# Substitutions in a minibinder against Ten1

The target was the protein Ten1 from *Schizosaccharomyces pombe*.

Target sequence: MDSAKLIFINQINDCKDGQKLRFLGCVQSYKNGILRLIDGSSSVTCDVTVVLPDVSIQKHEWLNIVGRKRQDGIVDVLLIRSAVGINLPRYRQMVSERQKCD

Starting minibinder sequence: SKMFKSLKKFLKKNFAKLPKNKKEVRQPIQLLHLFLEGFPGIEVSLEELKNDATVKISSKKSTSFISDFMKENKVQGFSITKDGVLSQEGIKN

Co-folded model of the target and the binder:
């Protein structure tokens, strides 16, 4: 059993292949089961073809993602949650504090 | 432990003031859910009902731990049921 590691998008490439991750990202594009998310100057490509999305995914929407890192840096998505209403500066501070526990 | 120090810091920063509206309740609850998710022995879920949000803690051990921790650190404006539902107090209408 493995828990999802809470990270920023710019840290994904530092994680080992197969690592279960969770992070927040803003939708840049969504087409043909491929979701491109950004956070500042960092971006990640997510494969959502296995997951049946419960909600419409819109450009500029913030999403909470749980998935597994592939060796090519793409994330295989296991769960998508809307992050509507989240306070981004407080979220970033929270991630930093949580990572001190890891 | 590192978890207690980080949780204390998070609670003080995000739960120190009584919320003015339901949107302010939702933001701290979403952050609490994300902070607690993945800690060993803690299983949480976020339930969103219209403009409300609650964190459900699935075990009595985790519920007791969070309840005692909030009481010890004098966190105000929140309640937790014996069934593990954490919600903001004082927001009615």
């Amino acid at each position: 059993m493995d828990s999802a590691k809470l990270i920023f998008i710019n840290q994904i490439n530092d994680c080992k292949d197969g690592q279960k991750l969770r992070f927040l990202g803003c939708v840049q594009s969504y087409k043909n089961g491929i979701l491109r998310l950004i956070d500042g100057s960092s971006s990640v490509t997510c494969d959502v073809t296995v997951v049946l999305p419960d909600v419409s995914i819109q450009k500029h929407e913030w999403l909470n993602i749980v998935g597994r890192k592939r060796q090519d840096g793409i994330v295989d998505v296991l769960l998508i949650r809307s992050a509507v209403g989240i306070n981004l500066p407080r979220y970033r501070q929270m991630v930093s504090e949580r990572q001190k526990c890891d | 432990s590192k978890m207690f120090k980080s949780l204390k810091k998070f609670l003080k920063k995000n739960f120190a003031k009584l919320p003015k509206n339901k949107k302010e309740v939702r933001q701290p609850i979403q952050l609490l859910h994300l902070f607690l998710e993945g800690f060993p022995g803690i299983e949480v879920s976020l339930e969103e009902l219209k403009n409300d949000a609650t964190v459900k803690i699935s075990s009595k051990k985790s519920t007791s731990f969070i309840s005692d921790f909030m009481k010890e650190n004098k966190v105000q404006g929140f309640s937790i049921t014996k069934d593990g539902v954490l919600s903001q107090e004082g927001i009615k209408n």

All structures and binding effects described here were computed, and none was measured.

## E37F

The predicted outcome of E37F was a loss of binding to the target. Binder E37, on helix 2, had formed salt bridges with target R22 and R81, while its backbone hydrogen-bonded to target R22 and R98. The phenylalanine variant could not be placed reliably, so its contacts were unknown. Removing a carboxylate from among these arginines was the likely cost, and the starting design remained the running best.

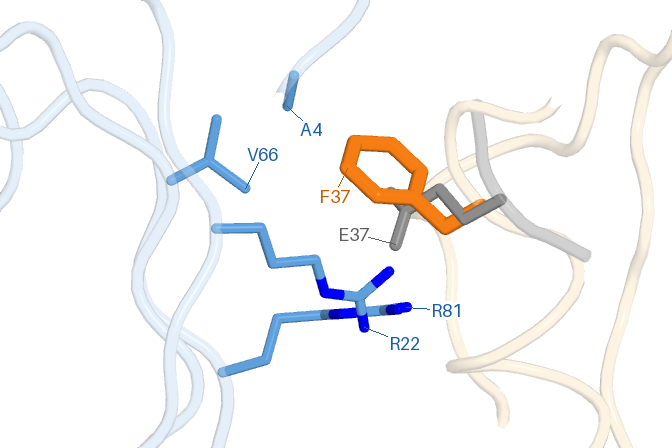
E37F is shown with the old side chain in gray, the new one in orange, and target A4, R22, V66 and R81 in blue. Each close-up shows one of several predicted models, with close polar atoms joined by dashes; only those that persist from model to model count as bonds in the text.

## K2Y

With K2Y, the binder was predicted to bind more weakly than the running best. Binder K2, on helix 1, had rested against target C101. A rigid ring may have fitted there less easily than a flexible lysine, but the variant's pose was too uncertain to confirm that. The lysine stayed.

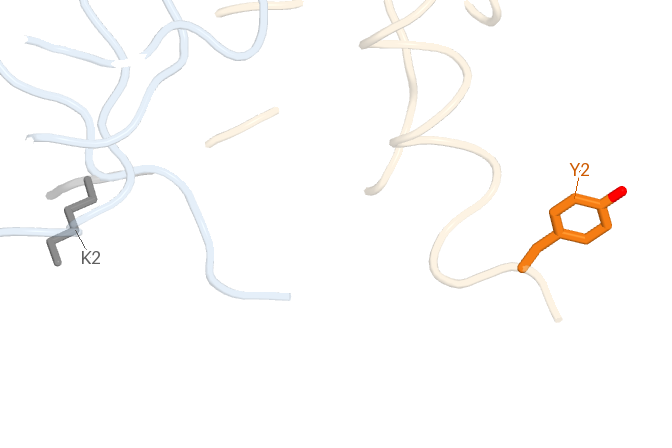
K2Y is shown with the old binder laid onto the new pose and no target residue near enough to draw.

## Q27N

The computed affinity of the Q27N variant, set against the running best, came out even. Binder Q27, on helix 2, had hydrogen-bonded to the backbone of target G85 and lain against G85 and N87 in the same loop. Asparagine offered the same amide on a shorter arm, which may have sufficed, although no dependable pose emerged. Glutamine was retained.

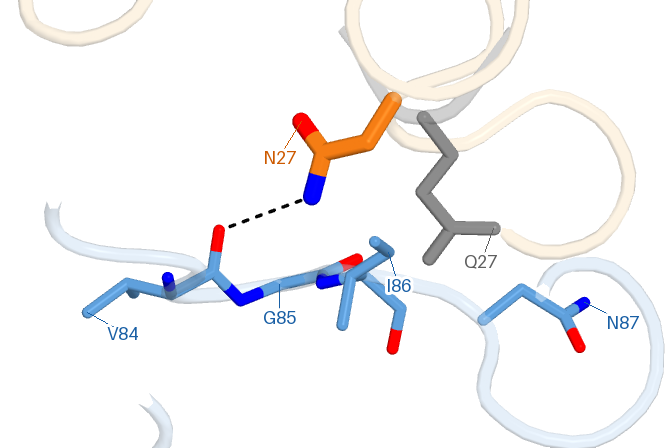
Q27N is shown beside target V84, G85, I86 and N87.

## Q30E

Q30E produced no real change in predicted binding. Binder Q30, on helix 2, had hydrogen-bonded to the backbone of target V84, whereas the glutamate found no lasting partner. Binder Q27 and L31 also lost their packing against target G85 and I86, respectively, and binder E37 lost its salt bridge to target R81. These contacts apparently contributed little, and the substitution was not carried forward.

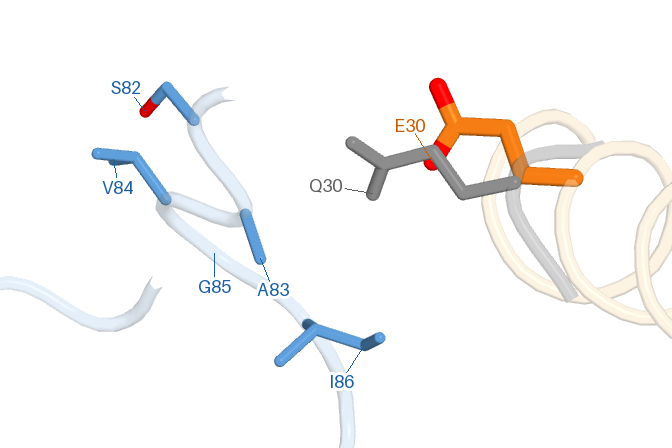
Q30E is shown with the target stretch from S82 to I86.

## F39G

The F39G design was modelled as a weaker binder than the running best. Binder F39, in a loop, had laid its ring against target R98 and C101. The variant gave no trustworthy pose, but glycine has no side chain to replace that packing and may also have loosened the loop. The phenylalanine was kept.

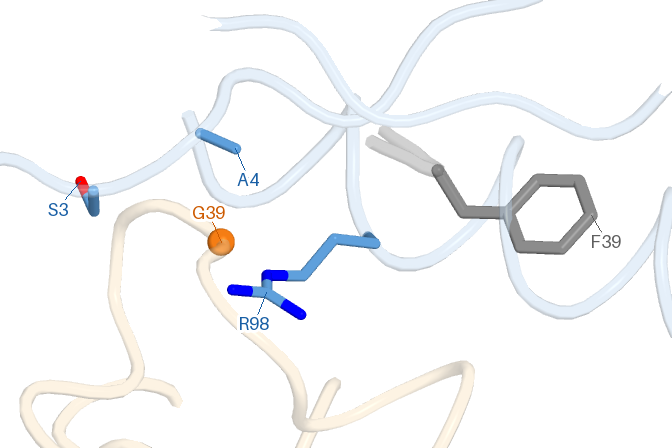
F39G is shown near target S3, A4 and R98, with the old binder laid onto the new pose.

## L34D

In predicted affinity, L34D came out far ahead of the running best. Binder L34, on helix 2, had packed against target Y91 and M94, with a hydrogen bond from its backbone to target R22. Aspartate kept that bond and the M94 contact but let go of Y91. Binder Q27, L31 and E37 lost the same contacts as with Q30E.

These changes alone did not explain the gain. My inference was electrostatic: the position lay near target R22 and R81, where a carboxylate should be more welcome than a leucine. The L34D design became the running best.

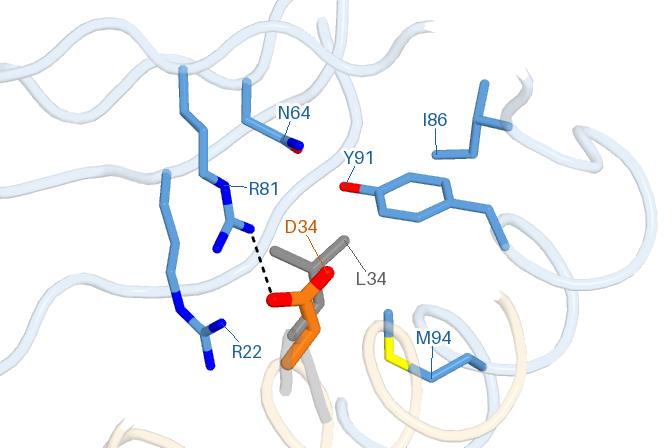
L34D is shown among target R22, N64, R81, I86, Y91 and M94.

## K13R

The outcome of K13R was a predicted gain in binding. Binder K13, on helix 1, had only grazed target Q93. Arginine formed a salt bridge with target E97, and its backbone hydrogen-bonded to target R90. Since the charge was unchanged, the benefit probably came from closer engagement of this target helix. The running best now carried L34D+K13R.

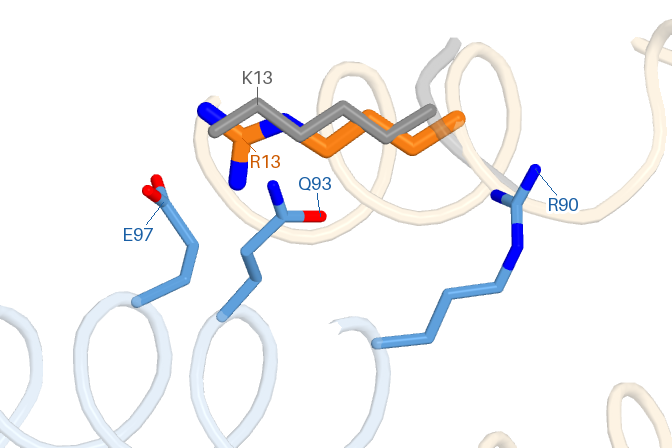
K13R is shown with target R90, Q93 and E97.

## L46E

With L46E, the binder was expected to bind far more weakly than the running best. Binder L46, on strand 1, had just brushed target R81. Glutamate formed salt bridges with target R22 and R81 and touched target L79.

The rest of the interface shifted too. Binder S6 lost its hold on target E97, binder K9 traded packing against E97 for a salt bridge, and binder N14 and K23 reached target R90 and G85, respectively. The new charge pairs may have drawn the binder into a poorer fit, or the leucine may have supported its fold. L46 stayed.

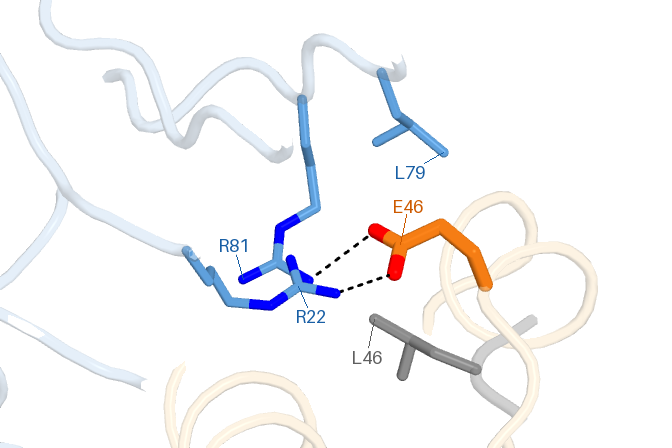
L46E is shown with target R22, L79 and R81, with the old binder laid onto the new pose.

## R13T

Set against the running best, R13T came out level in computed affinity. Binder R13's salt bridge to target E97 and backbone hydrogen bond to target R90 gave way to threonine packing against R90. Binder K9 meanwhile gained a salt bridge to E97. The arginine's charge pair therefore looked replaceable, but with no advantage to threonine, R13 remained.

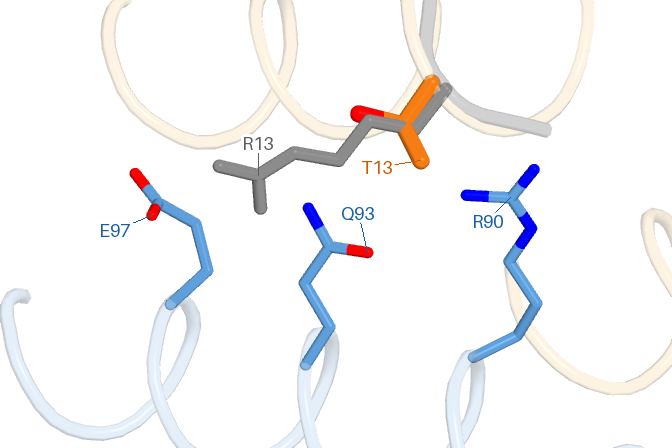
R13T is shown beside target R90, Q93 and E97.

## R26A

R26A brought a large loss of predicted binding. Neither arginine nor alanine at this helix 2 position made a persistent contact with the target. Elsewhere, binder S6 and K9 lost their contacts with target E97, while binder K2, R13 and Q27 gained contacts with target C101, Q93 and N87, respectively. Direct contacts could not account for the result. The arginine may have stabilized the binder's own structure, and it was retained.

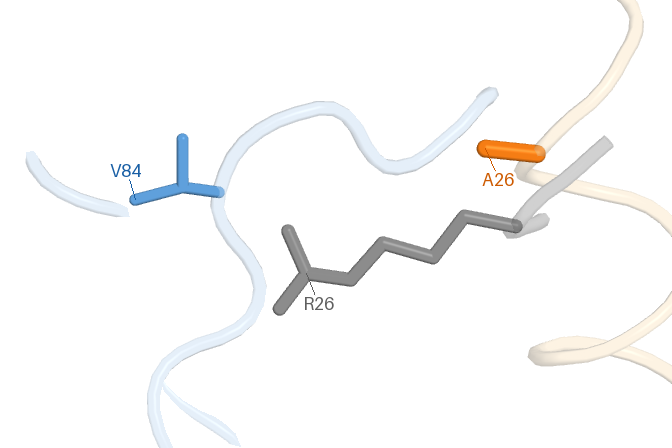
R26A is shown with target V84.

## S6Y

The S6Y design was predicted to bind about as strongly as the running best. Binder S6, on helix 1, had touched and hydrogen-bonded to target E97. Tyrosine gave up the bond but spread across target E97, K100 and C101, and binder K2 also met C101. However, binder K9 drew away from target E97 and K100, and binder R13 lost its backbone bond to target R90. The gains and losses seemed to cancel, and serine stayed.

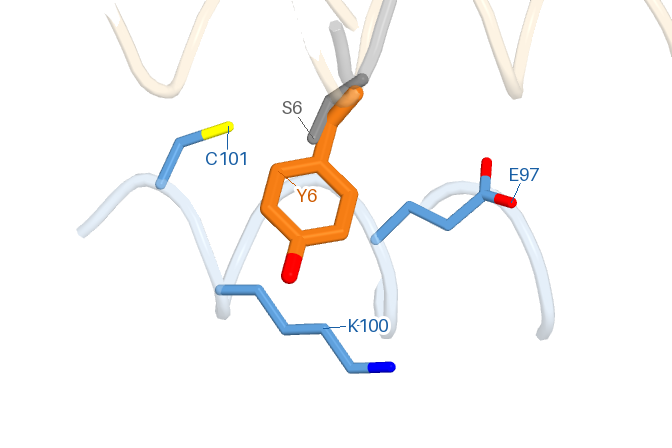
S6Y is shown with target E97, K100 and C101.

## L46W

The modelled affinity of L46W fell behind that of the running best. Tryptophan did not keep even the leucine's light touch on target R81. Binder R13 lost its backbone bond to target R90, while binder K2 gained packing against target C101. With both an acid and a bulky ring faring worse, this strand position appeared to prefer a moderately sized aliphatic side chain, and leucine was kept.

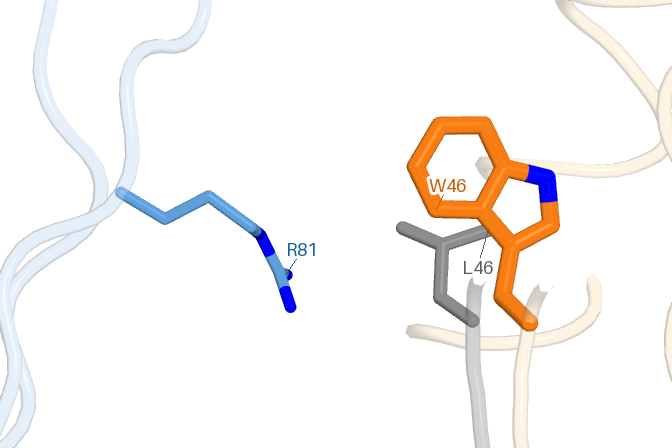
L46W is shown with target R81.

## R13Y

The outcome of R13Y was a slight gain in predicted binding. Tyrosine gave up the arginine's salt bridge to target E97 and backbone bond to target R90, and instead lay against target R90 and Q93. Binder N14 gained a hydrogen bond to Q93, and binder L31 and D34 gained packing against target M94 and R22, respectively. Hydrogen bonds were lost from binder S6 to target E97 and from the backbones of binder D34 and E37 to target R22.

Arginine, threonine and tyrosine had all engaged target R90, unlike the original lysine, so that contact plausibly mattered more than charge. This design became the running best.

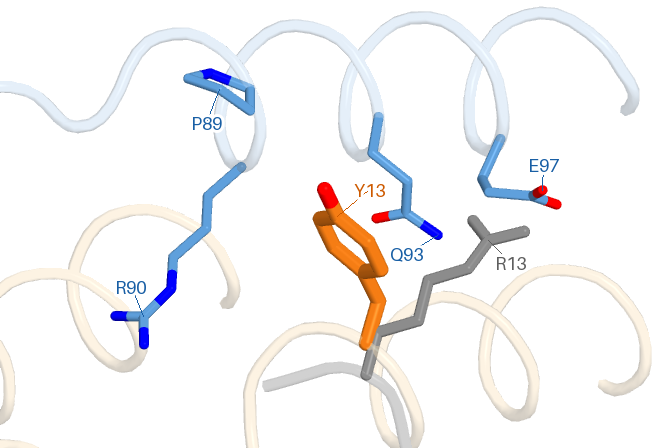
R13Y is shown with target P89, R90, Q93 and E97.

## P28S

With P28S, computed binding was weaker than for the running best. Binder P28, on helix 2, had scarcely reached target R90. Serine hydrogen-bonded to it, as did binder N14, and binder K23 met target G85. In exchange, binder Q27 lost its packing against target I86 and its bond to the backbone of target N87, and binder D34 lost its packing against target R22. Proline may have held helix 2 in a geometry that suited those contacts, and it was retained.

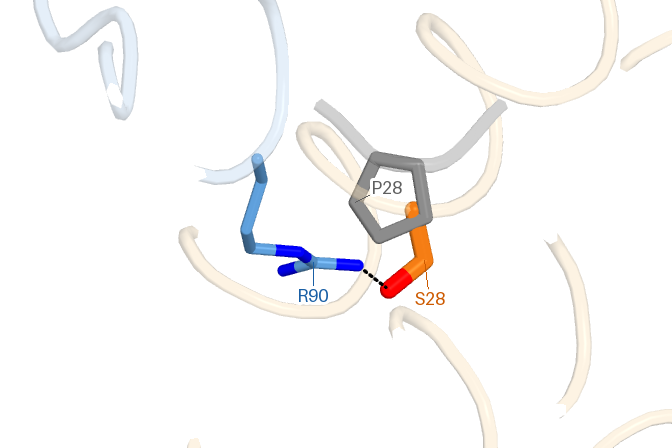
P28S is shown with target R90.

## The final design

The best design overall carried L34D+K13Y relative to the start and was predicted to bind far more strongly than it, with a confidently modelled interface.

Final sequence: SKMFKSLKKFLKYNFAKLPKNKKEVRQPIQLLHDFLEGFPGIEVSLEELKNDATVKISSKKSTSFISDFMKENKVQGFSITKDGVLSQEGIKN

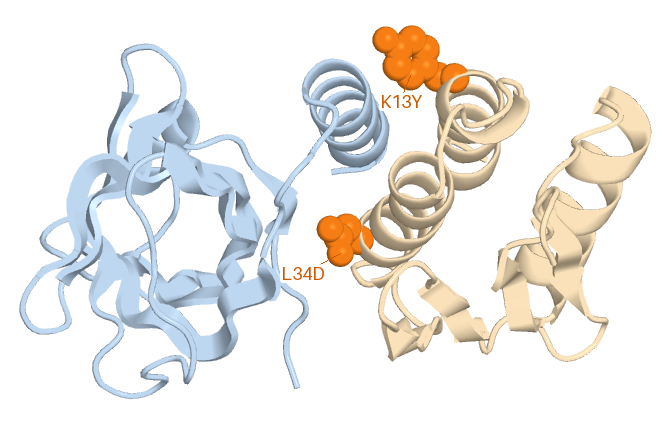
The whole final complex is shown with the target in pale blue, the binder in pale orange, and the side chains that differ from the start as orange spheres.

## What Ten1 wanted from a binder

The predictions favored acidic side chains on helix 2 facing the target's arginines. In the final model, binder D34 formed salt bridges with target R22 and R81 and a hydrogen bond with target N64, while binder E37 also paired with R22.

They also favored nonpolar and aromatic packing along the target helix from R90 to C101. Binder F10, L31 and F35 gathered around target M94, although none was varied, and binder F39 covered target R98 and C101. Binder position 13 did best with a residue engaging target R90, with tyrosine narrowly ahead. Binder positions 6, 27 and 30 tolerated the substitutions tried.

The predictions argued against aromatic replacements for binder K2, E37 or L46, glycine at F39, and an extra acid at L46. They also favored keeping binder R26 and P28, which hardly met the target but may have shaped the surface that did. New salt bridges or hydrogen bonds did not ensure better predicted binding when contacts elsewhere slipped.